# Side-chain replacements in a minibinder against an addiction module antidote protein

Target, an addiction module antidote protein from Gammaproteobacteria: MGKTAEFKTSDYLQSEQDRAEYLKVALESNDDKLILLAMREIIDSMGGMSQLSQDTGLARESLYRTLSKKGNPRFDTLIKLLDYIGLEIDFIPKHKKAV

Starting minibinder, 85 residues: SITLKELKKIFKKLIKESDVSDEIKKKFKRLLKNFLKDIVKHAKKNKKEAIMKFEVLKMYAINKGLDPELADEAYDAAVEYIESQ

Here is the predicted structure of the unmutated complex.
Amino acid sequence: MGKTAEFKTSDYLQSEQDRAEYLKVALESNDDKLILLAMREIIDSMGGMSQLSQDTGLARESLYRTLSKKGNPRFDTLIKLLDYIGLEIDFIPKHKKAV
Amino acid sequence: SITLKELKKIFKKLIKESDVSDEIKKKFKRLLKNFLKDIVKHAKKNKKEAIMKFEVLKMYAINKGLDPELADEAYDAAVEYIESQ
């Protein structure tokens, strides 16, 4: 007997691959608010801020603030979060785009 | 302004008419259904964030193969609905 299907983020971010692809498209936006939002949704699919705090040792209140839409994660925090969700940083040369 | 019923119809069209697997269609049916529930519950207080969530969902849907023109149409309809709340 399982829990009800009201775990909405787990329904669309079921695999590590789906989470990576979701964050990747957010990163391609170059909008830090969208990137932070996508990270919050991925974290919610992985047990939320409480589970993240428990697994990383980062303080819960700091995580809520850091990942809010006004948040500005420290670089070391960002690296820990990316590692937690199964991503690593890769550098791709920027192509010219019409703006 | 657009009604919730009209928005649901546009979402259904996006899913039905995109050339993607049944597995992907099921995933996005759940996604958009849950998104609609969240909007209805929190629309007035969370307009900016709701629009931002759908922007990411649009980009993700296109990445997964849903039709880009229909995804843009769904995004525009969602924005219109949210802003009318």
């Amino acid at each position: 007997m399982g829990k009800t299907a009201e775990f909405k983020t787990s329904d669309y971010l079921q695999s590590e691959q789906d989470r990576a692809e979701y964050l990747k498209v957010a990163l391609e936006s170059n909008d830090d608010k969208l990137i932070l939002l996508a990270m919050r949704e991925i974290i919610d699919s992985m047990g939320g801020m409480s589970q993240l705090s428990q697994d990383t040792g980062l303080a819960r209140e700091s995580l809520y603030r850091t990942l809010s839409k006004k948040g500005n994660p420290r670089f070391d925090t960002l690296i820990k979060l990316l590692d937690y969700i199964g991503l690593e940083i890769d550098f791709i040369p920027k192509h010219k785009k019409a703006v | 302004s657009i009604t919730l019923k009209e928005l649901k119809k546009i979402f259904k069209k996006l899913i039905k008419e995109s050339d993607v697997s049944d597995e992907i269609k099921k995933k996005f049916k759940r996604l958009l259904k849950n998104f609609l529930k969240d909007i209805v519950k929190h629309a007035k207080k969370n307009k900016k964030e709701a629009i931002m969530k759908f922007e990411v969902l649009k980009m993700y849907a296109i990445n997964k193969g849903l039709d880009p023109e229909l995804a843009d149409e769904a995004y525009d309809a969602a924005v219109e609905y949210i802003e009318s709340q």

The site combines a hydrophobic helical surface, including the target's Tyr22, Val25, Leu34 and Leu37, with a loop carrying Tyr12. Charged target residues such as Asp18, Glu21 and Arg40 border it. The binder presents its second and third helices to this site.

All structures and binding outcomes here are computed, and none comes from an experiment. Each step alters the baseline, the best binder so far, and is compared with it.

## Step 1: Proline in place of Lys53, alanine in place of Met59

With both replacements, the binder is predicted to bind much more weakly, and no reliable pose emerges. In the baseline, Lys53 rests against the target's Leu37, and Met59 against its Val25 and Ser29. Proline may disrupt the third helix, while alanine offers less packing surface; either could be responsible.

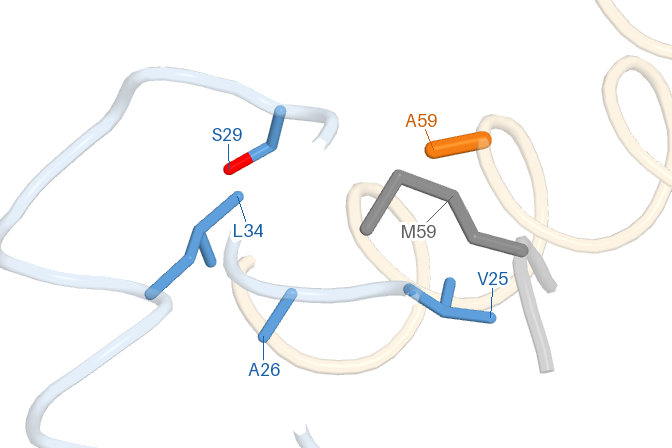
Alanine (new, orange) in place of Met59 (old, gray), with the target's Val25, Ala26, Ser29 and Leu34 in blue. Throughout, dashed lines are the polar contacts of just the one model drawn; the text goes by what most predictions agree on, which may be fewer bonds.

## Step 2: Tryptophan in place of Leu31

Tryptophan here is predicted to weaken binding. Leu31, on the second helix, lies against the target's Tyr12, whereas the variant cannot be placed with confidence. The indole ring may be too bulky for this space.

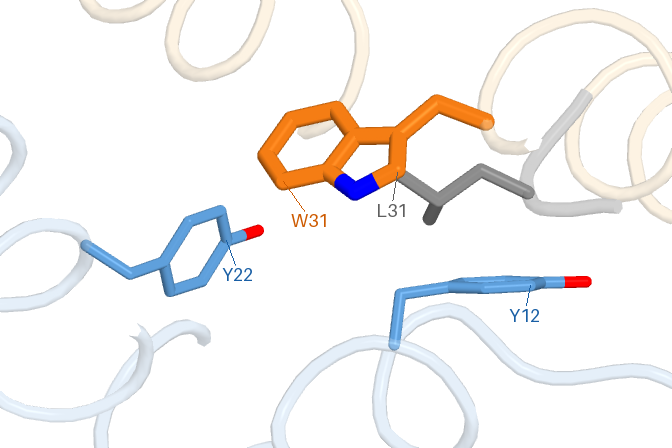
Tryptophan in place of Leu31, with the target's Tyr12 and Tyr22.

## Step 3: Leucine in place of Lys53, alanine in place of Lys64

This pair is predicted to bind far more weakly, leaving the pose uncertain. Leucine could in principle preserve Lys53's packing against the target's Leu37, but alanine cannot reproduce Lys64's salt bridges to its Asp18 and Glu21. Losing positive charge beside these acids is a plausible cause, though neither replacement is isolated.

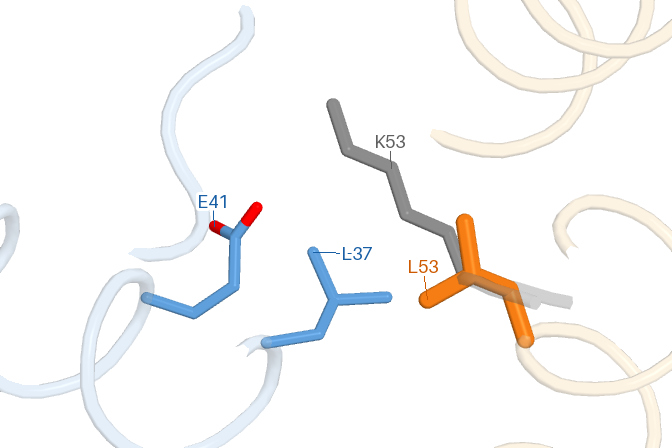
Leucine in place of Lys53, with the target's Leu37 and Glu41.

## Step 4: Leucine in place of Val56

The leucine variant is predicted to bind more tightly and becomes the baseline. Val56, on the third helix, touches the target's Tyr22 and Leu34. Leucine keeps those contacts and also reaches Ala26, Leu37 and Ala38, suggesting that it fills a hydrophobic pocket more completely. The binder's Met52 also gains contact with the target's Leu37, and its Tyr60 with the target's Tyr12.

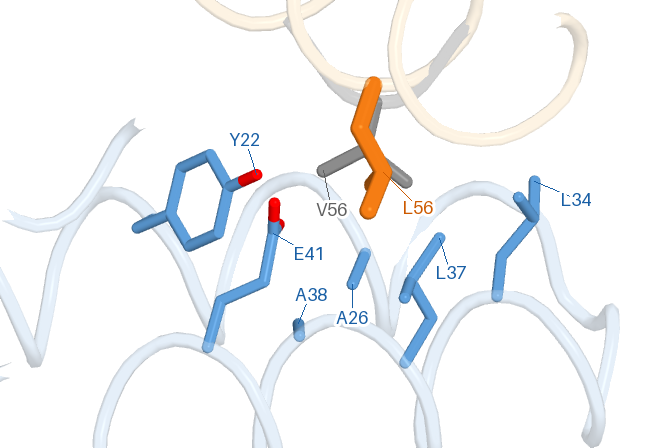
Leucine in place of Val56, among the target's Tyr22, Ala26, Leu34, Leu37 and Ala38.

## Step 5: Glycine in place of Glu55

Predicted binding is weaker with glycine. Glu55 leans on the target's Leu34, a contact glycine gives up, and the binder's Lys27 and Tyr60 both lose touch with the target's Tyr12. Lost packing and a more flexible third helix may each contribute.

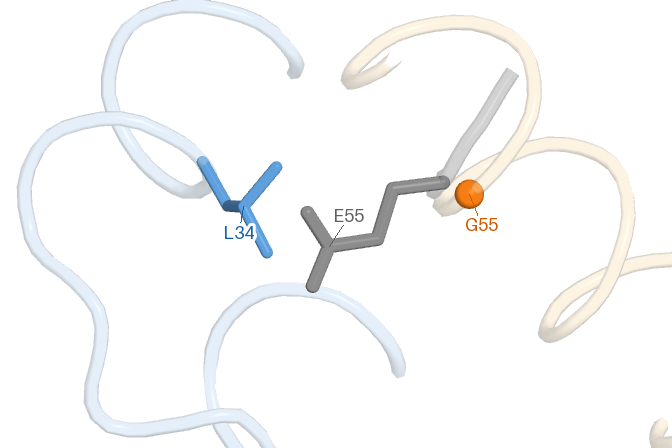
Glycine in place of Glu55, beside the target's Leu34.

## Step 6: Isoleucine in place of Leu31, leucine in place of Met59

Together these give tighter predicted binding, and both enter the baseline. Ile31 still meets the target's Tyr12, while Leu59 keeps contact with its Val25 but not Ser29. No added contact explains the gain. The branched side chains may fit better, but neither can be credited separately.

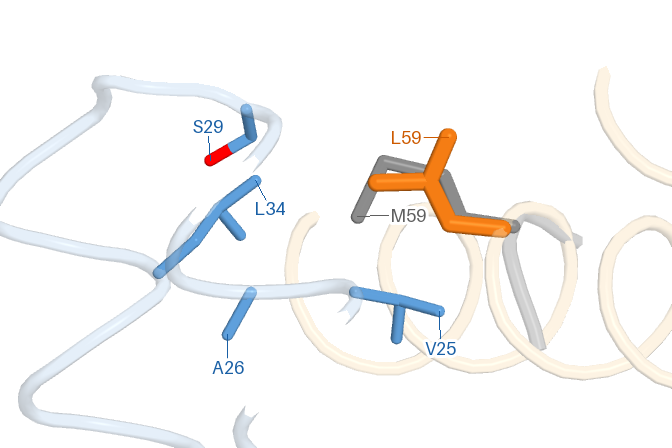
Leucine in place of Met59, near the target's Val25 and Ser29.

## Step 7: Valine in place of Ala50

The prediction is essentially unchanged, so Ala50 stays. Although this position lies on the third helix, neither side chain makes lasting contact with the target, so the added hydrophobic surface apparently goes unused.

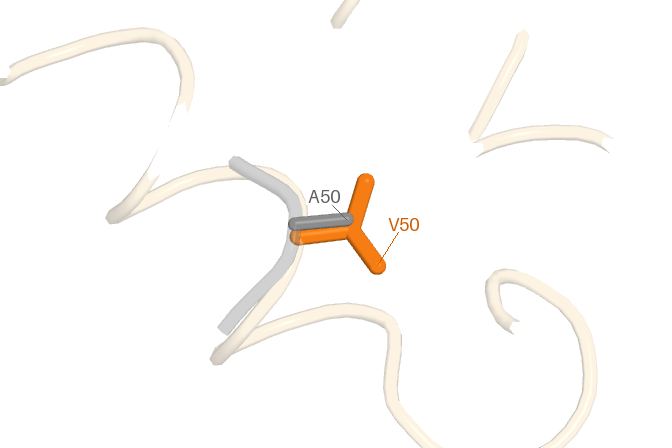
Valine in place of Ala50, with no target residue near enough to show.

## Step 8: Leucine in place of Ile31, valine in place of Glu49

The resulting binder is predicted to bind much more weakly. Leu31 keeps the target's Tyr12 and adds its Phe7. The binder's Phe35 also reaches Phe7, and its Lys64 pairs with the target's Asp18. Val49, however, loses the contact that Glu49 makes with the target's Leu37.

Since earlier baselines carry Leu31, suspicion falls on valine, which is uncharged and less favorable in a helix, although reversing the isoleucine may also cost something.

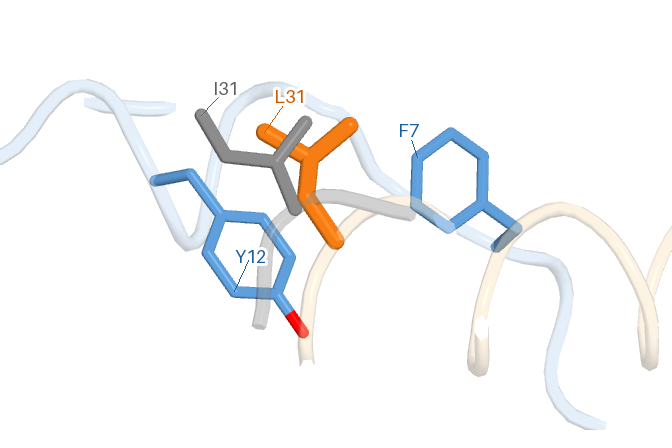
Leucine in place of Ile31, with the target's Phe7 and Tyr12.

## Step 9: Valine in place of Lys27, glutamine in place of Glu55

This variant is predicted to bind more weakly. Gln55 preserves the packing against the target's Leu34, but Val27, on the second helix, loses lysine's salt bridge to the target's Asp18. That loss is the more visible explanation, though glutamine may contribute.

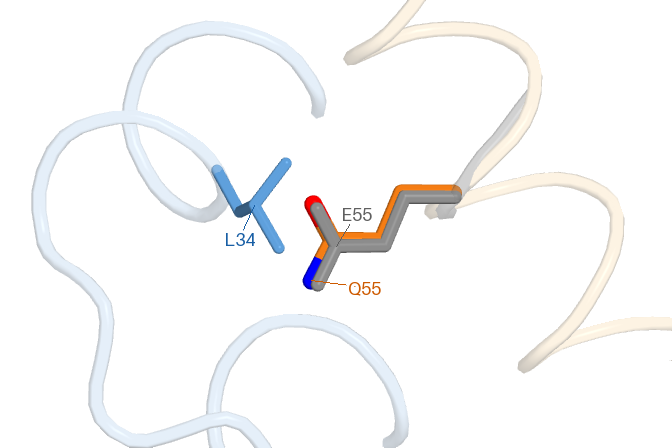
Glutamine in place of Glu55, beside the target's Leu34.

## Step 10: Glutamate in place of Leu56

With glutamate, the binder is predicted to bind far more weakly and has no dependable pose. Leu56 nestles among the target's Tyr22, Ala26, Leu37 and Ala38. A carboxylate there would probably have to shed water without finding a compensating charge.

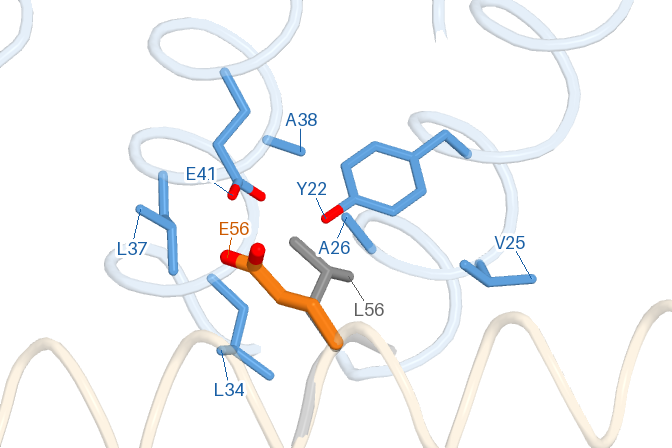
Glutamate in place of Leu56, laid onto the baseline's pose among the target's Tyr22, Ala26, Leu37 and Ala38.

## Step 11: Valine in place of Leu56

Returning to valine weakens predicted binding. It touches the target's Tyr22 and Leu34 but falls short of Ala26, Leu37 and Ala38. This mirrors step 4 and suggests that the pocket needs reach as well as hydrophobicity.

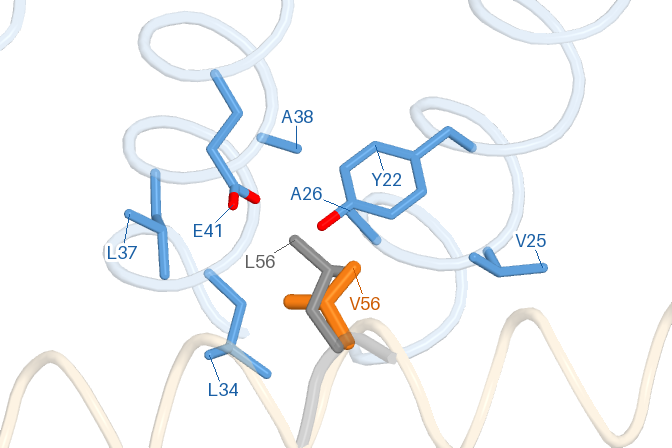
Valine in place of Leu56, with the target's Tyr22, Ala26, Leu34, Leu37 and Ala38.

## Step 12: Valine in place of Lys37, methionine in place of Leu56

The pair is predicted to bind about as tightly as the baseline, which is retained. Binder position 37, on the second helix, has no lasting target contact either way. Met56 meets the target's Tyr22, Ala26 and Leu34 rather than extending to Leu37 and Ala38, and the binder's Tyr60 loses a hydrogen bond to the target's Asp18. A long, flexible hydrophobic side chain seems an acceptable filler, at least in this combination.

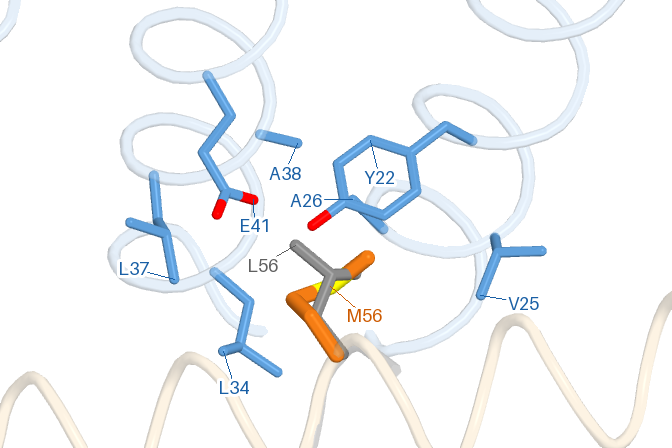
Methionine in place of Leu56, with the target's Tyr22, Ala26, Leu34 and Leu37.

## Step 13: Leucine in place of Met52

Here the binder is predicted to bind more tightly, and Leu52 joins the baseline. Both side chains lie against the target's Lys33, Leu34 and Leu37, so the contacts do not explain the gain. Leucine may pay less entropy on settling into place. The improvement comes even though the binder's Glu55 now sits near the target's like-charged Asp31.

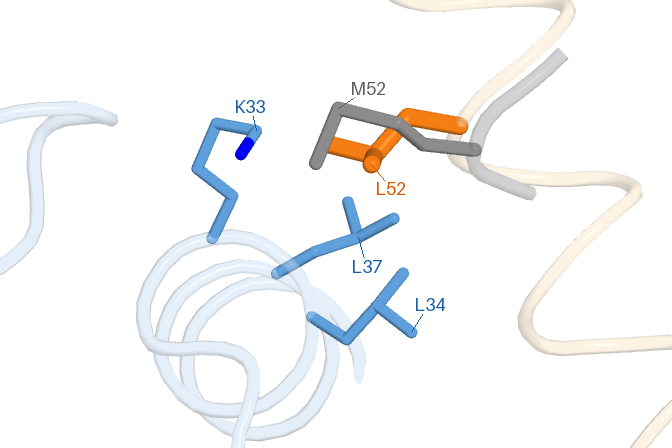
Leucine in place of Met52, against the target's Lys33, Leu34 and Leu37.

## Step 14: Glycine in place of Asn34, glutamine in place of Lys53

Predicted binding stays about level, and neither replacement is kept. Glycine loses Asn34's contact with the target's Phe7 and its hydrogen bond to the target's Lys8 backbone. Gln53 trades lysine's packing and salt bridge with the target's Glu41 for contacts with Phe7 and Leu37.

The pose shifts: the binder's Phe35 and His42 reach the target's Phe7, His42 also meets Glu6, and the binder's Leu57 leaves the target's Tyr12. These gains and losses may cancel.

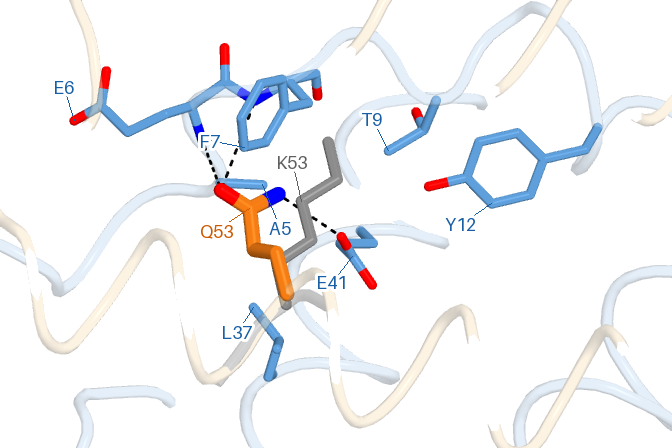
Glutamine in place of Lys53, with the target's Phe7, Leu37 and Glu41.

## Step 15: Aspartate in place of Asn46

Aspartate makes little difference to predicted binding, and Asn46 remains. This loop position goes from no lasting contact to a salt bridge with the target's Lys69. An exposed ion pair competes with water, which may explain the lack of benefit.

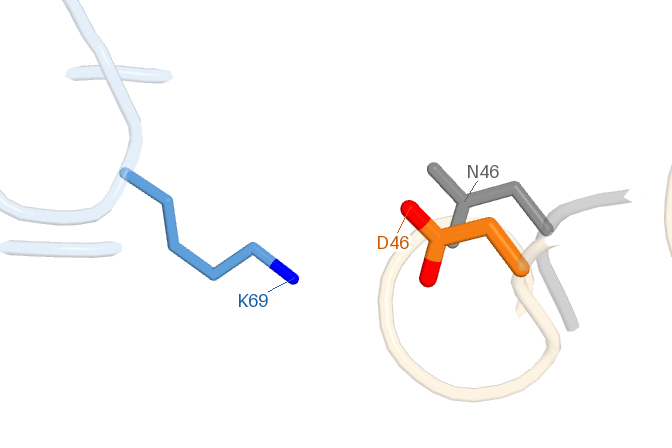
Aspartate in place of Asn46, near the target's Lys69.

## Step 16: Phenylalanine in place of Glu55

This replacement is predicted to weaken binding greatly, and no credible pose is found. Glu55 touches the target's Leu34 close to its Asp31, so phenylalanine might seem to offer packing without repulsion. The result suggests instead that a large ring fits poorly here.

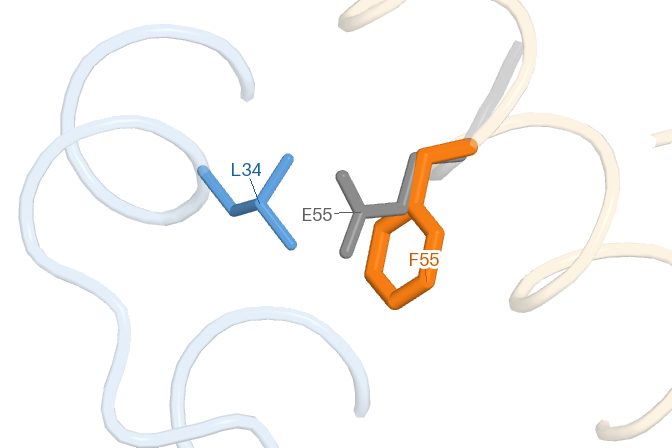
Phenylalanine in place of Glu55, laid onto the baseline's pose beside the target's Leu34.

## Step 17: Glycine in place of Asn34

On its own, glycine is predicted to leave binding about the same, so the baseline stands. The contact with the target's Phe7 and the hydrogen bond to its Lys8 backbone again disappear, and they seem to contribute little. This also suggests that glutamine is roughly neutral in step 14.

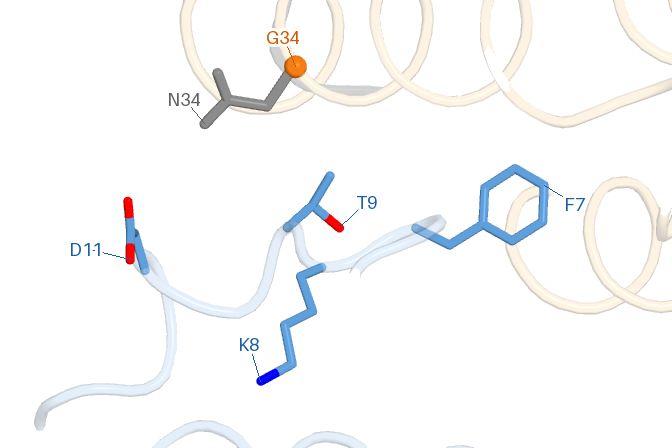
Glycine in place of Asn34, beside the target's Phe7 and Lys8.

## Step 18: Alanine in place of Glu49, valine in place of Leu56

The combination is predicted to bind much more weakly, with no trustworthy pose. Alanine cannot form Glu49's salt bridge to the target's Arg40, and valine shortens the side chain in the hydrophobic pocket. Valine alone costs less in step 11, which implicates Glu49 as well, although that step uses an earlier baseline.

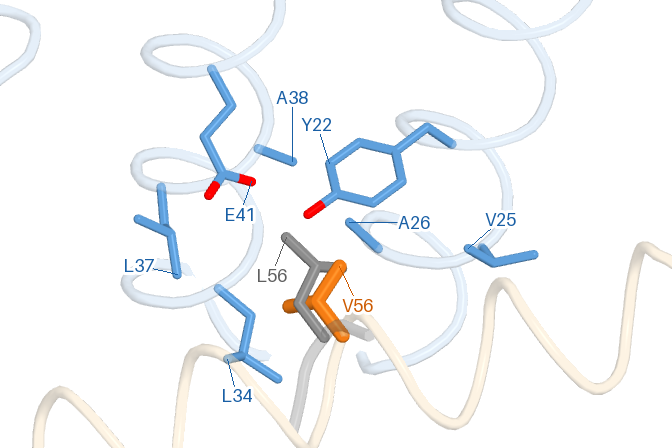
Valine in place of Leu56, among the target's Tyr22, Ala26, Leu37 and Ala38.

## Step 19: Aspartate in place of Asn46, glutamate in place of Lys48

No clear change in binding is predicted, and the baseline is kept. Neither original residue holds on to the target. Both acids form salt bridges with the target's Lys69, and Glu48 also pairs with its Lys33, while the binder's Lys53 loses packing against the target's Glu41. Again, added peripheral ion pairs seem to bring little.

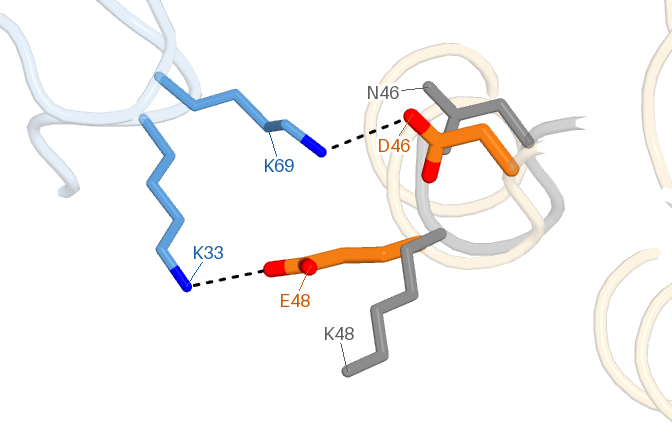
Aspartate in place of Asn46 and glutamate in place of Lys48, with the target's Lys33 and Lys69.

## The final design

The best design is the baseline from step 13: SITLKELKKIFKKLIKESDVSDEIKKKFKRILKNFLKDIVKHAKKNKKEAILKFELLKLYAINKGLDPELADEAYDAAVEYIESQ

It carries Ile31, Leu52, Leu56 and Leu59, has a confidently modelled interface, and is predicted to bind far more tightly than the starting binder.

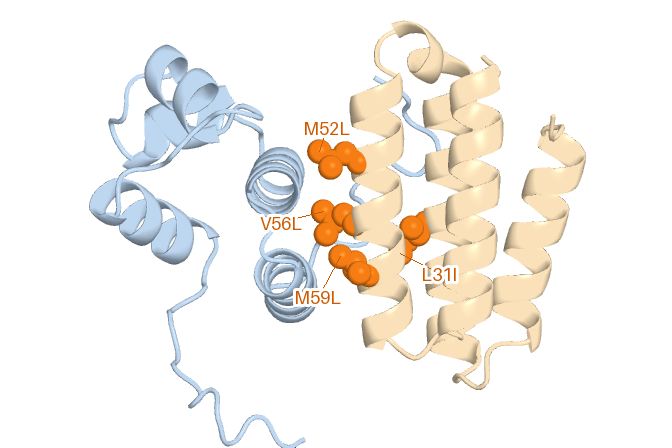
The final complex, with the target pale blue, the binder pale orange and side chains that differ from the start as orange spheres.

## What this target wants

The predictions favor well-fitted aliphatic side chains, chiefly along the binder's third helix. Position 56 needs enough hydrophobic reach to fill the pocket by the target's Tyr22, Ala26, Leu37 and Ala38: leucine suits it, and methionine appears tolerable. Leucine is also favored at 52, against the target's Lys33, Leu34 and Leu37. Ile31 and Leu59, facing the target's Tyr12 and Val25, are supported as a pair.

Around this core, the predictions favor keeping the binder's Lys27, Glu49 and Lys64 opposite the target's Asp18, Arg40 and Glu21, respectively, though that evidence comes from paired replacements. Glu55 is worth keeping despite the nearby acid. Extra salt bridges from positions 46 and 48 bring no predicted gain.

The choices to avoid are valine or glutamate at 56, tryptophan at 31, glycine or phenylalanine at 55 and, on general grounds, proline within the binding helix.